# Interface mutations in a nanobody designed against an Hpt domain

The target is an Hpt domain-containing protein from Opitutaceae, and the sequence used here may be a single domain of it. The site consists of helical surface and an adjoining loop.

Target sequence: MPDSIPIIDSSAVENLRALGDNDGGAFLREILGIYFADMPARLRELRERLAEGDQSGFTRAAHTIKGSSANVGAARVRAMAEEIEVRSRTSPIKELAGEVERLADLFDEARRELSGEMGEGKS

Starting nanobody (VHH) sequence: QVQLQESGGGLVQPGGSLRLSCAASGLIGRIFSMSWYRQAPGKERELVATTRPRDGTTQYADSVKGRFTISRDNAKNTVSLQMNSLKPEDTAVYYCNLKFLKDGIAYQYWGQGTQVTVSS

Predicted structure:
């Protein structure tokens, strides 16, 4: 994944804050909480479609990850999910196993950064 | 696909009351919040009241606390705003706002607005 892509797209996070309209961050926390809770299952689905050779299901799973990651500003996750989605339309998906595992690593990175931005990772 | 229809606006004297209603149709996800905003001529749109169905939380602008009550109809996706002790400064177009979640994505929709005029 290119280091030139920021881990977090700050404008997306700012847009979510603005949608909350002075709610003390409640909307942002809800959206991020859903993203963090849903992504493990989405990654499992991507791995399952890969193991089954289900190319259309794999492509749809990657598309979903791309969209939800864009929504919360997980820019590297979005970029990798887009690469996976695009390549899955023209290449055997078994060739993308490494990229799927890299996507999981990028999600862990994004989760740490987004949690710190919200103060969730305050330790 | 999501449609919001406001009703209940009108002309009322100072001290009077109105009840606004907003019905949502075409929902394909989980509602995060239902809110009322208002915009007076020459002013920015401002949050008036919001409710979050998940935990029943409500919030109000300071200018309307104690006078306005937001409530959700259990029967369907309808939110109401009871406006008591109305003042001329409450004159505005009132907009219903819905935020909902589908597949981890947040969506926002606005109604077309209903006019509330408080005048002698």

The target's helices contribute hydrophobic L16, L19, F27, I31 and I34, acidic E30, and small or polar G67, S68 and N71. Its loop contributes D21, N22 and D23. Numbering is sequential along each chain and follows no antibody scheme.

Every structure and binding effect described here is predicted by computation, not measured. Each trial mutates the baseline, meaning the best nanobody so far, and is compared with it. The first baseline is the starting design, which cannot be placed reliably on the target.

## The nanobody's CDR loops

Trial 1 changes F to H at position 32 in CDR1, with G to H at position 104 and A to M at position 106 in CDR3. The predicted effect is negative. Neither design has a dependable pose, so contacts cannot explain the difference.

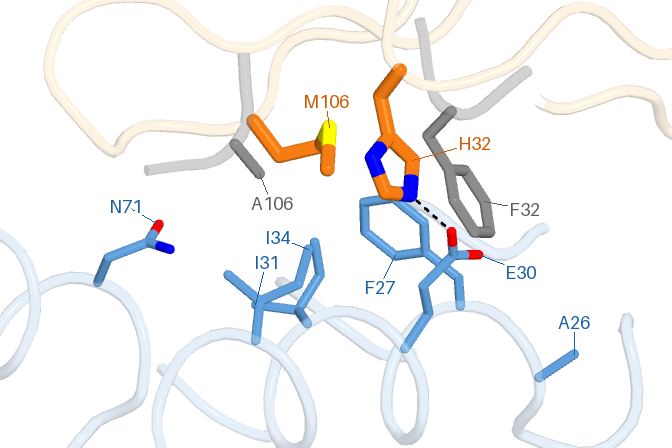
A to M at position 106 and F to H at position 32 near target F27, I31 and N71, with old side chains gray, new ones orange and target residues blue. Throughout, dashed lines are the polar contacts of just the one model drawn; the discussion ignores those that don't recur across predictions.

Trial 2 pairs A to V at position 106 with Y to K at position 107, and predicted binding is about unchanged. CDR3 gains a branched side chain and trades an aromatic ring for a charge, but its placement stays uncertain. Neither mutation is kept.

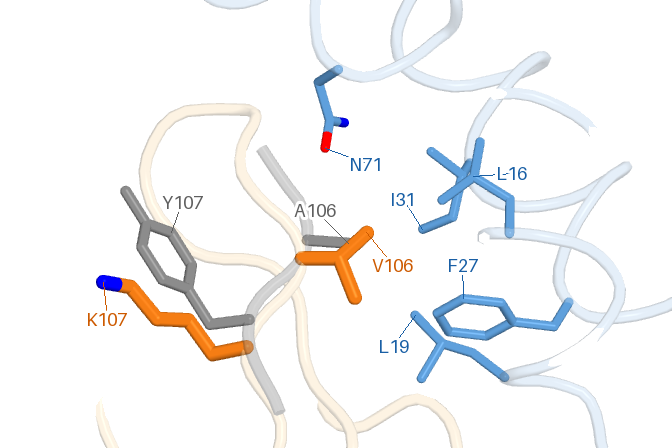
A to V at position 106 and Y to K at position 107, with target L16, L19, F27 and I31.

In trial 3, R to Y at position 52, K to F at position 99 and I to S at position 105 give a poorer predicted binder. Aromatic rings replace positive charges in CDR2 and CDR3, but there is no trustworthy interface from which to read a cause.

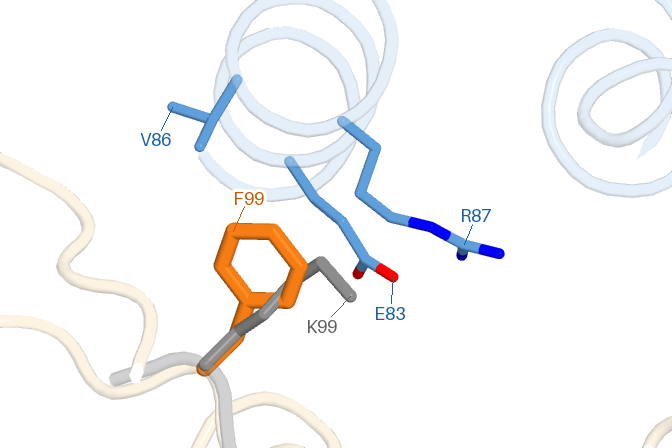
K to F at position 99, with the old binder laid onto the new pose near target E83, V86 and R87.

Trial 4 combines R to E at position 52, R to H at position 54 and D to I at position 103, and is expected to hurt. Removing CDR2 arginines might be unfavorable near an acidic site, although the unresolved pose leaves this a conjecture.

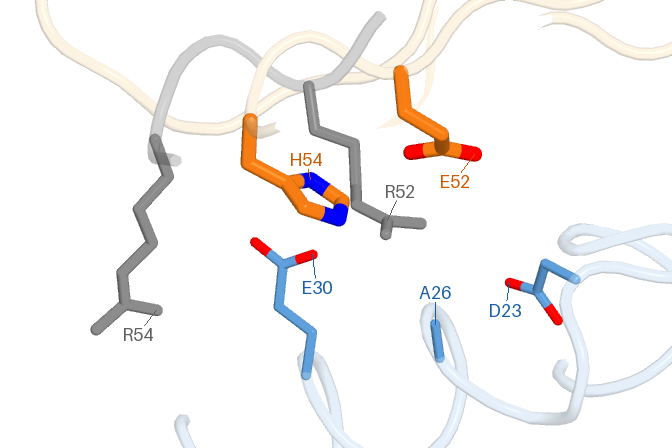
R to H at position 54 and R to E at position 52, with target D23, A26 and E30.

Trial 5 changes K to I at position 99 and I to T at position 105, with a negative predicted effect. One CDR3 position loses its charge and the other becomes more polar. Again, no reliable contacts account for the result.

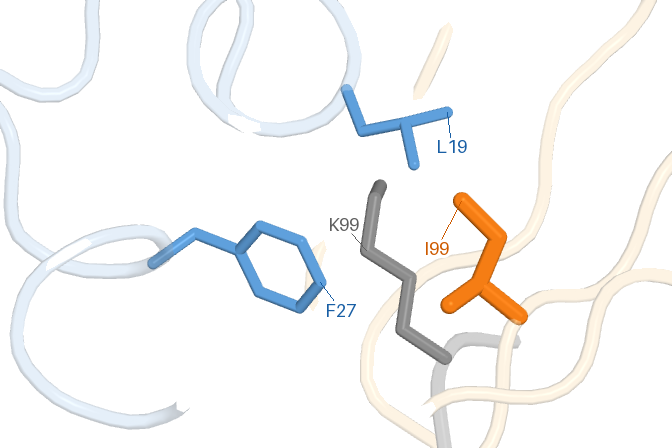
K to I at position 99, with target L19 and F27.

Trial 6 introduces R to N at position 30, R to Y at position 54 and D to G at position 103. The set is expected to hurt. It removes a charge from each CDR without settling the pose, so the starting design remains the baseline.

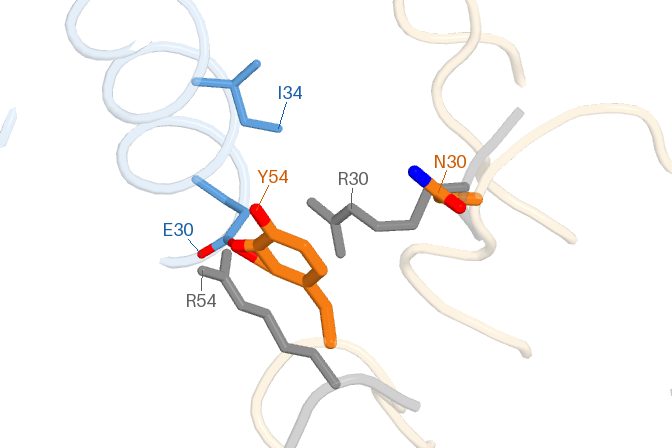
R to Y at position 54 and R to N at position 30, with target E30 and I34.

Trial 7 changes F to L at position 32, L to M at position 101 and A to V at position 106. The result is a far better predicted binder, now with a well-defined pose. Binder L32 rests against target F27 and I31, and binder M101 against target I31 and I34. Binder V106 also meets target I31, while its backbone hydrogen bonds to target N71.

These nonpolar side chains plausibly fit together around the hydrophobic face of the helix. None can be credited alone, and the same valine brings no gain alongside the lysine of trial 2. All three mutations enter the baseline.

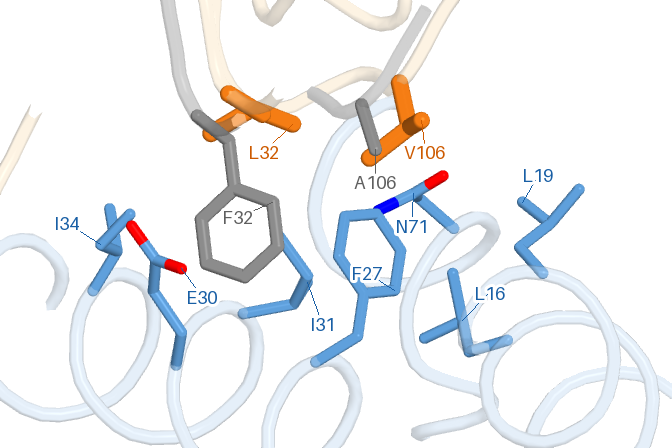
A to V at position 106 and F to L at position 32, with target F27, I31, I34 and N71.

## The helical surface around target I31 and G67

Trial 8 pairs R to N at position 52 with I to V at position 105, and the predicted effect is positive. Binder position 52 exchanges a salt bridge with target D23 for a hydrogen bond to target E30. Binder V105 lies against target G67 and N71, where isoleucine met only G67.

Elsewhere, binder R54 gains a salt bridge with target E30 and binder V106 reaches target L16, while binder R30 and Q59 lose target I34 and D23, respectively. The shorter valine may let CDR3 settle closer, though its effect is not isolated. Both mutations are carried forward.

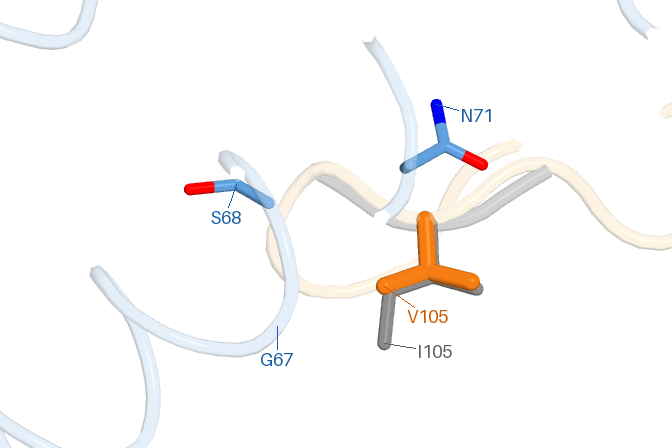
I to V at position 105, with target G67, S68 and N71.

In trial 9, D to N at position 103, V to T at position 105 and V to D at position 106 are expected to hurt greatly. The variant can no longer be placed reliably. In the baseline, binder D103 only grazes the target, whereas binder V106 sits among target L16, F27 and I31. Burying a carboxylate there is a likely cost, and threonine adds polarity next door.

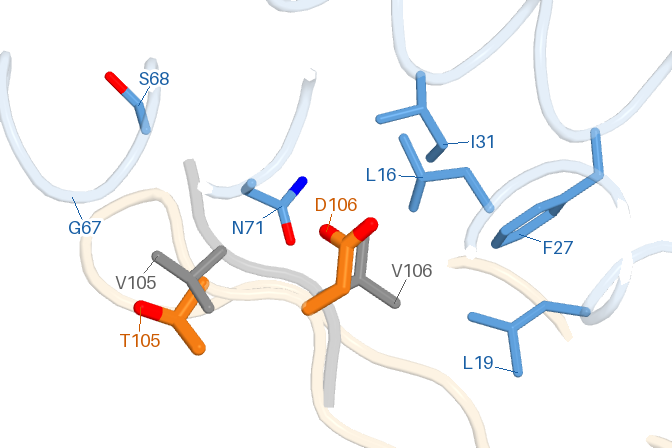
V to D at position 106 and V to T at position 105, laid onto the earlier design's pose near target L16, F27, I31 and G67.

Trial 10 changes V to N at position 105 and Q to V at position 108, giving a much poorer predicted binder. Binder N105 only brushes target G67 and N71, and binder V106 loses both target L16 and its backbone bond to target N71. Binder V108 now contacts target L19 and binder R30 regains target I34, but these additions apparently cannot offset a loosened CDR3.

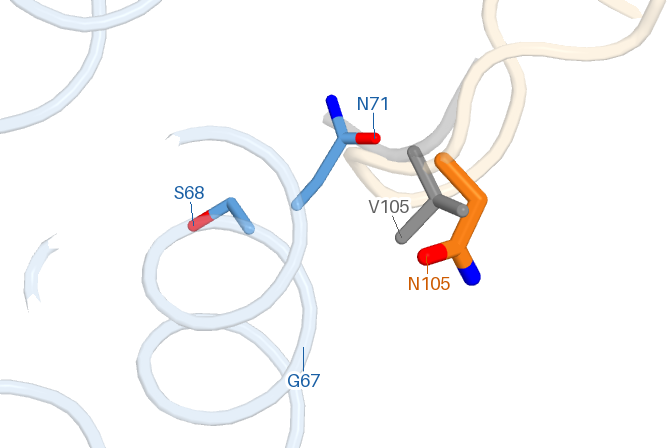
V to N at position 105, with target G67, S68 and N71.

For trial 11, R to S at position 54 with V to I at position 105, the predicted effect is negative. Serine cannot keep the salt bridge to target E30. Binder I105 meets target G67 but not N71, and binder V106 loses target L16. This undoes contacts gained in trial 8, and either mutation could be responsible.

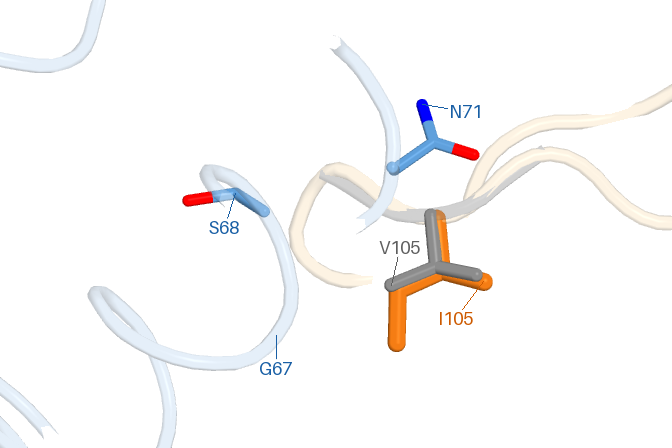
V to I at position 105, with target G67, S68 and N71.

Trial 12 introduces F to Y at position 100, M to L at position 101 and V to A at position 106. The predicted effect is strongly negative, and the pose becomes uncertain. Binder F100 has no persistent target contact in the baseline, so the likelier cause is that shorter side chains at 101 and 106 cover target I31 and its neighbors less well.

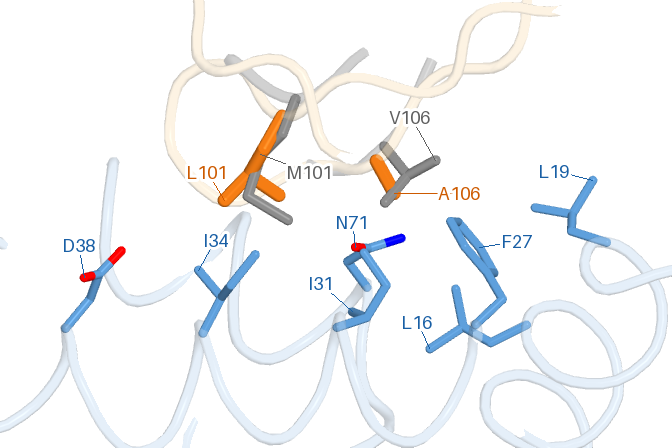
V to A at position 106 and M to L at position 101, with target L16, F27, I31 and I34.

Trial 13 combines D to T at position 103, G to R at position 104 and V to I at position 106, and is expected to hurt substantially. Binder T103 makes no lasting contact. Where glycine only skimmed the surface, binder R104 hydrogen bonds to target H63, lies against G67 and takes over the backbone bond to N71.

However, the pose shifts. Binder I106 meets target L19 and F27, giving up L16 and I31. Binder M101 loses target I31 and I34, and binder Y37 loses its hydrogen bond to target D21. The added bulk may displace CDR3 from the hydrophobic patch. The trial 8 design remains the baseline.

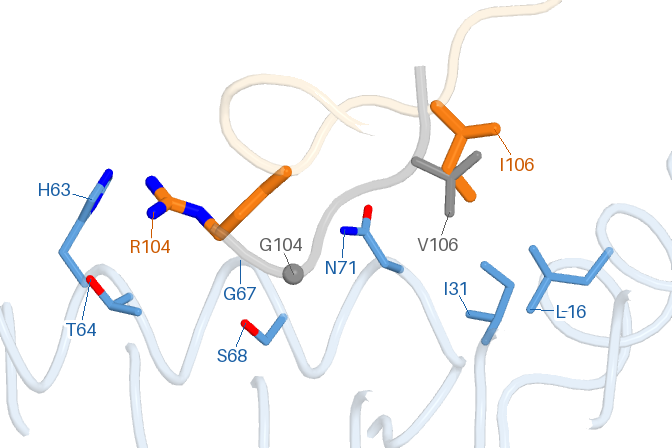
V to I at position 106 and G to R at position 104, with target L16, I31, H63, G67 and N71.

## The acidic edge and the neighboring helices

In trial 14, R to L at position 54, K to S at position 99 and V to A at position 105 yield a far poorer predicted binder. No dependable pose remains. Leucine cannot form the salt bridge to target E30, serine lacks the long stem that lysine lays against target L19 and F27, and alanine offers less surface to target G67 and N71. Any of these losses may contribute.

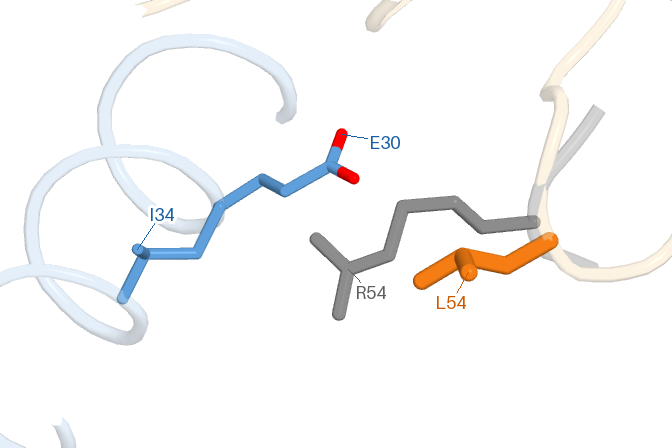
R to L at position 54, laid onto the earlier design's pose near target E30 and I34.

Trial 15 changes N to R at position 52, P to V at position 53 and R to K at position 54. Together they are expected to help. Binder R52 forms a salt bridge with target E30 in place of asparagine's hydrogen bond, while binder K54 rests against E30 without the former salt bridge. Binder Q59 gains a hydrogen bond to the backbone of target D21.

Position 53 has no lasting target contact before or after, but removing proline may let CDR2 rearrange. That could explain why binder R52 now pairs with target E30 instead of D23, its partner before trial 8. All three mutations join the baseline.

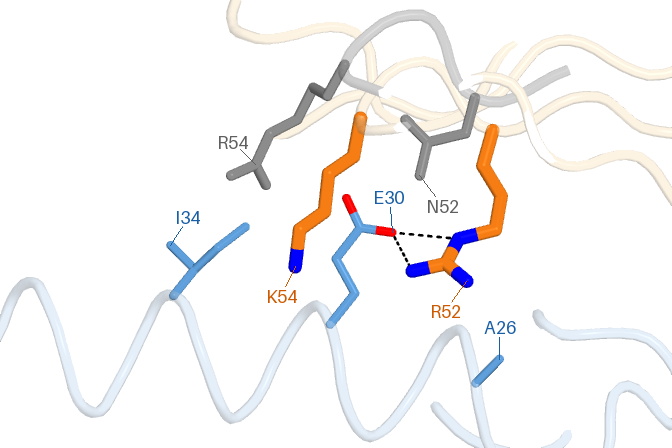
N to R at position 52 and R to K at position 54, with target A26, E30 and I34.

Trial 16 introduces R to D at position 30, Q to I at position 59 and V to P at position 105. The predicted effect is large and negative, and the placement is no longer reliable. In the baseline, binder R30 lies against target I34, and binder Q59 engages target D21 and D23. Aspartate brings negative charge toward an acidic site, isoleucine's side chain cannot hydrogen bond, and proline may distort CDR3 beside target G67 and N71. Their effects cannot be separated.

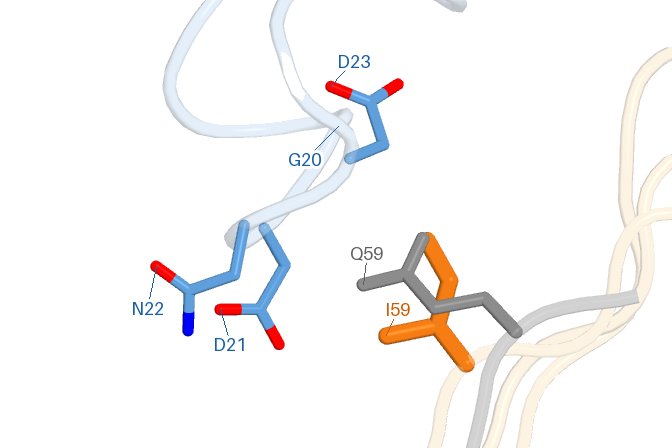
Q to I at position 59, with target G20, D21, N22 and D23.

Trial 17 changes M to L at position 101, V to I at position 105 and V to A at position 106, producing a much poorer predicted binder. Binder L101 keeps target I34 but loses I31. Binder A106 keeps target F27 and the backbone bond to N71 but loses L16 and I31. Binder I105 retains valine's contacts, while binder K54 loses target E30 and binder Q59 loses its bond to target D21. As in trial 12, reduced coverage of target I31 is a plausible cause.

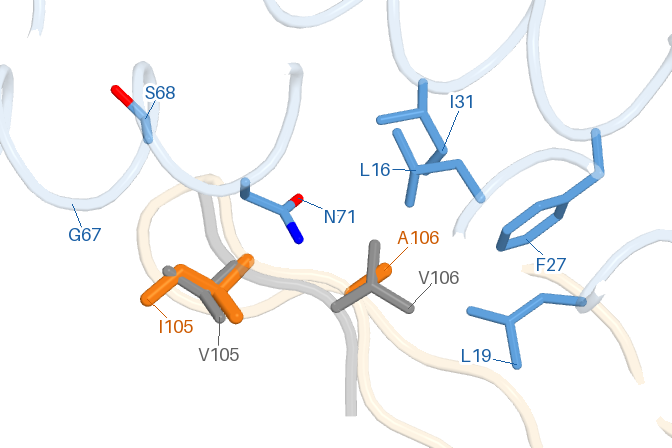
V to A at position 106 and V to I at position 105, with target L16, F27, I31, G67 and N71.

## The whole interface

The best design is that of trial 15, a far better predicted binder than the start, with a confidently modelled interface. It differs from the start by carrying L32, V53, K54, M101, V105 and V106.

Final sequence: QVQLQESGGGLVQPGGSLRLSCAASGLIGRILSMSWYRQAPGKERELVATTRVKDGTTQYADSVKGRFTISRDNAKNTVSLQMNSLKPEDTAVYYCNLKFMKDGVVYQYWGQGTQVTVSS

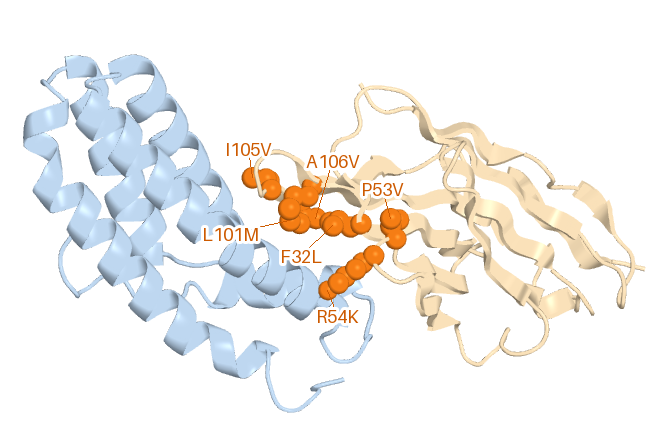
The final complex, with the target pale blue, the binder pale orange and side chains that differ from the start as orange spheres.

The predictions favor medium-sized nonpolar side chains around target I31. Binder L32, M101 and V106 supply them and together also cover target L16, F27 and I34, flanked by the long side chains of binder K99 and R30. Beside target G67, they favor a compact valine at binder position 105, with the backbone of position 106 bonded to target N71.

Along the acidic edge, the favored arrangement puts basic binder R52 and K54 at target E30. Binder Q59 and framework Y37 hydrogen bond to target D21, with framework L47 resting against it.

Because every trial combines mutations, the cautions are inferences. The predictions argue against charge or a change of size at binder position 106, polar residues or proline at 105, shortening 101 and 106 together, and removing the basic side chains at 54 and 99. They also disfavor new peripheral contacts that come at the expense of the fit around target L16 and I31.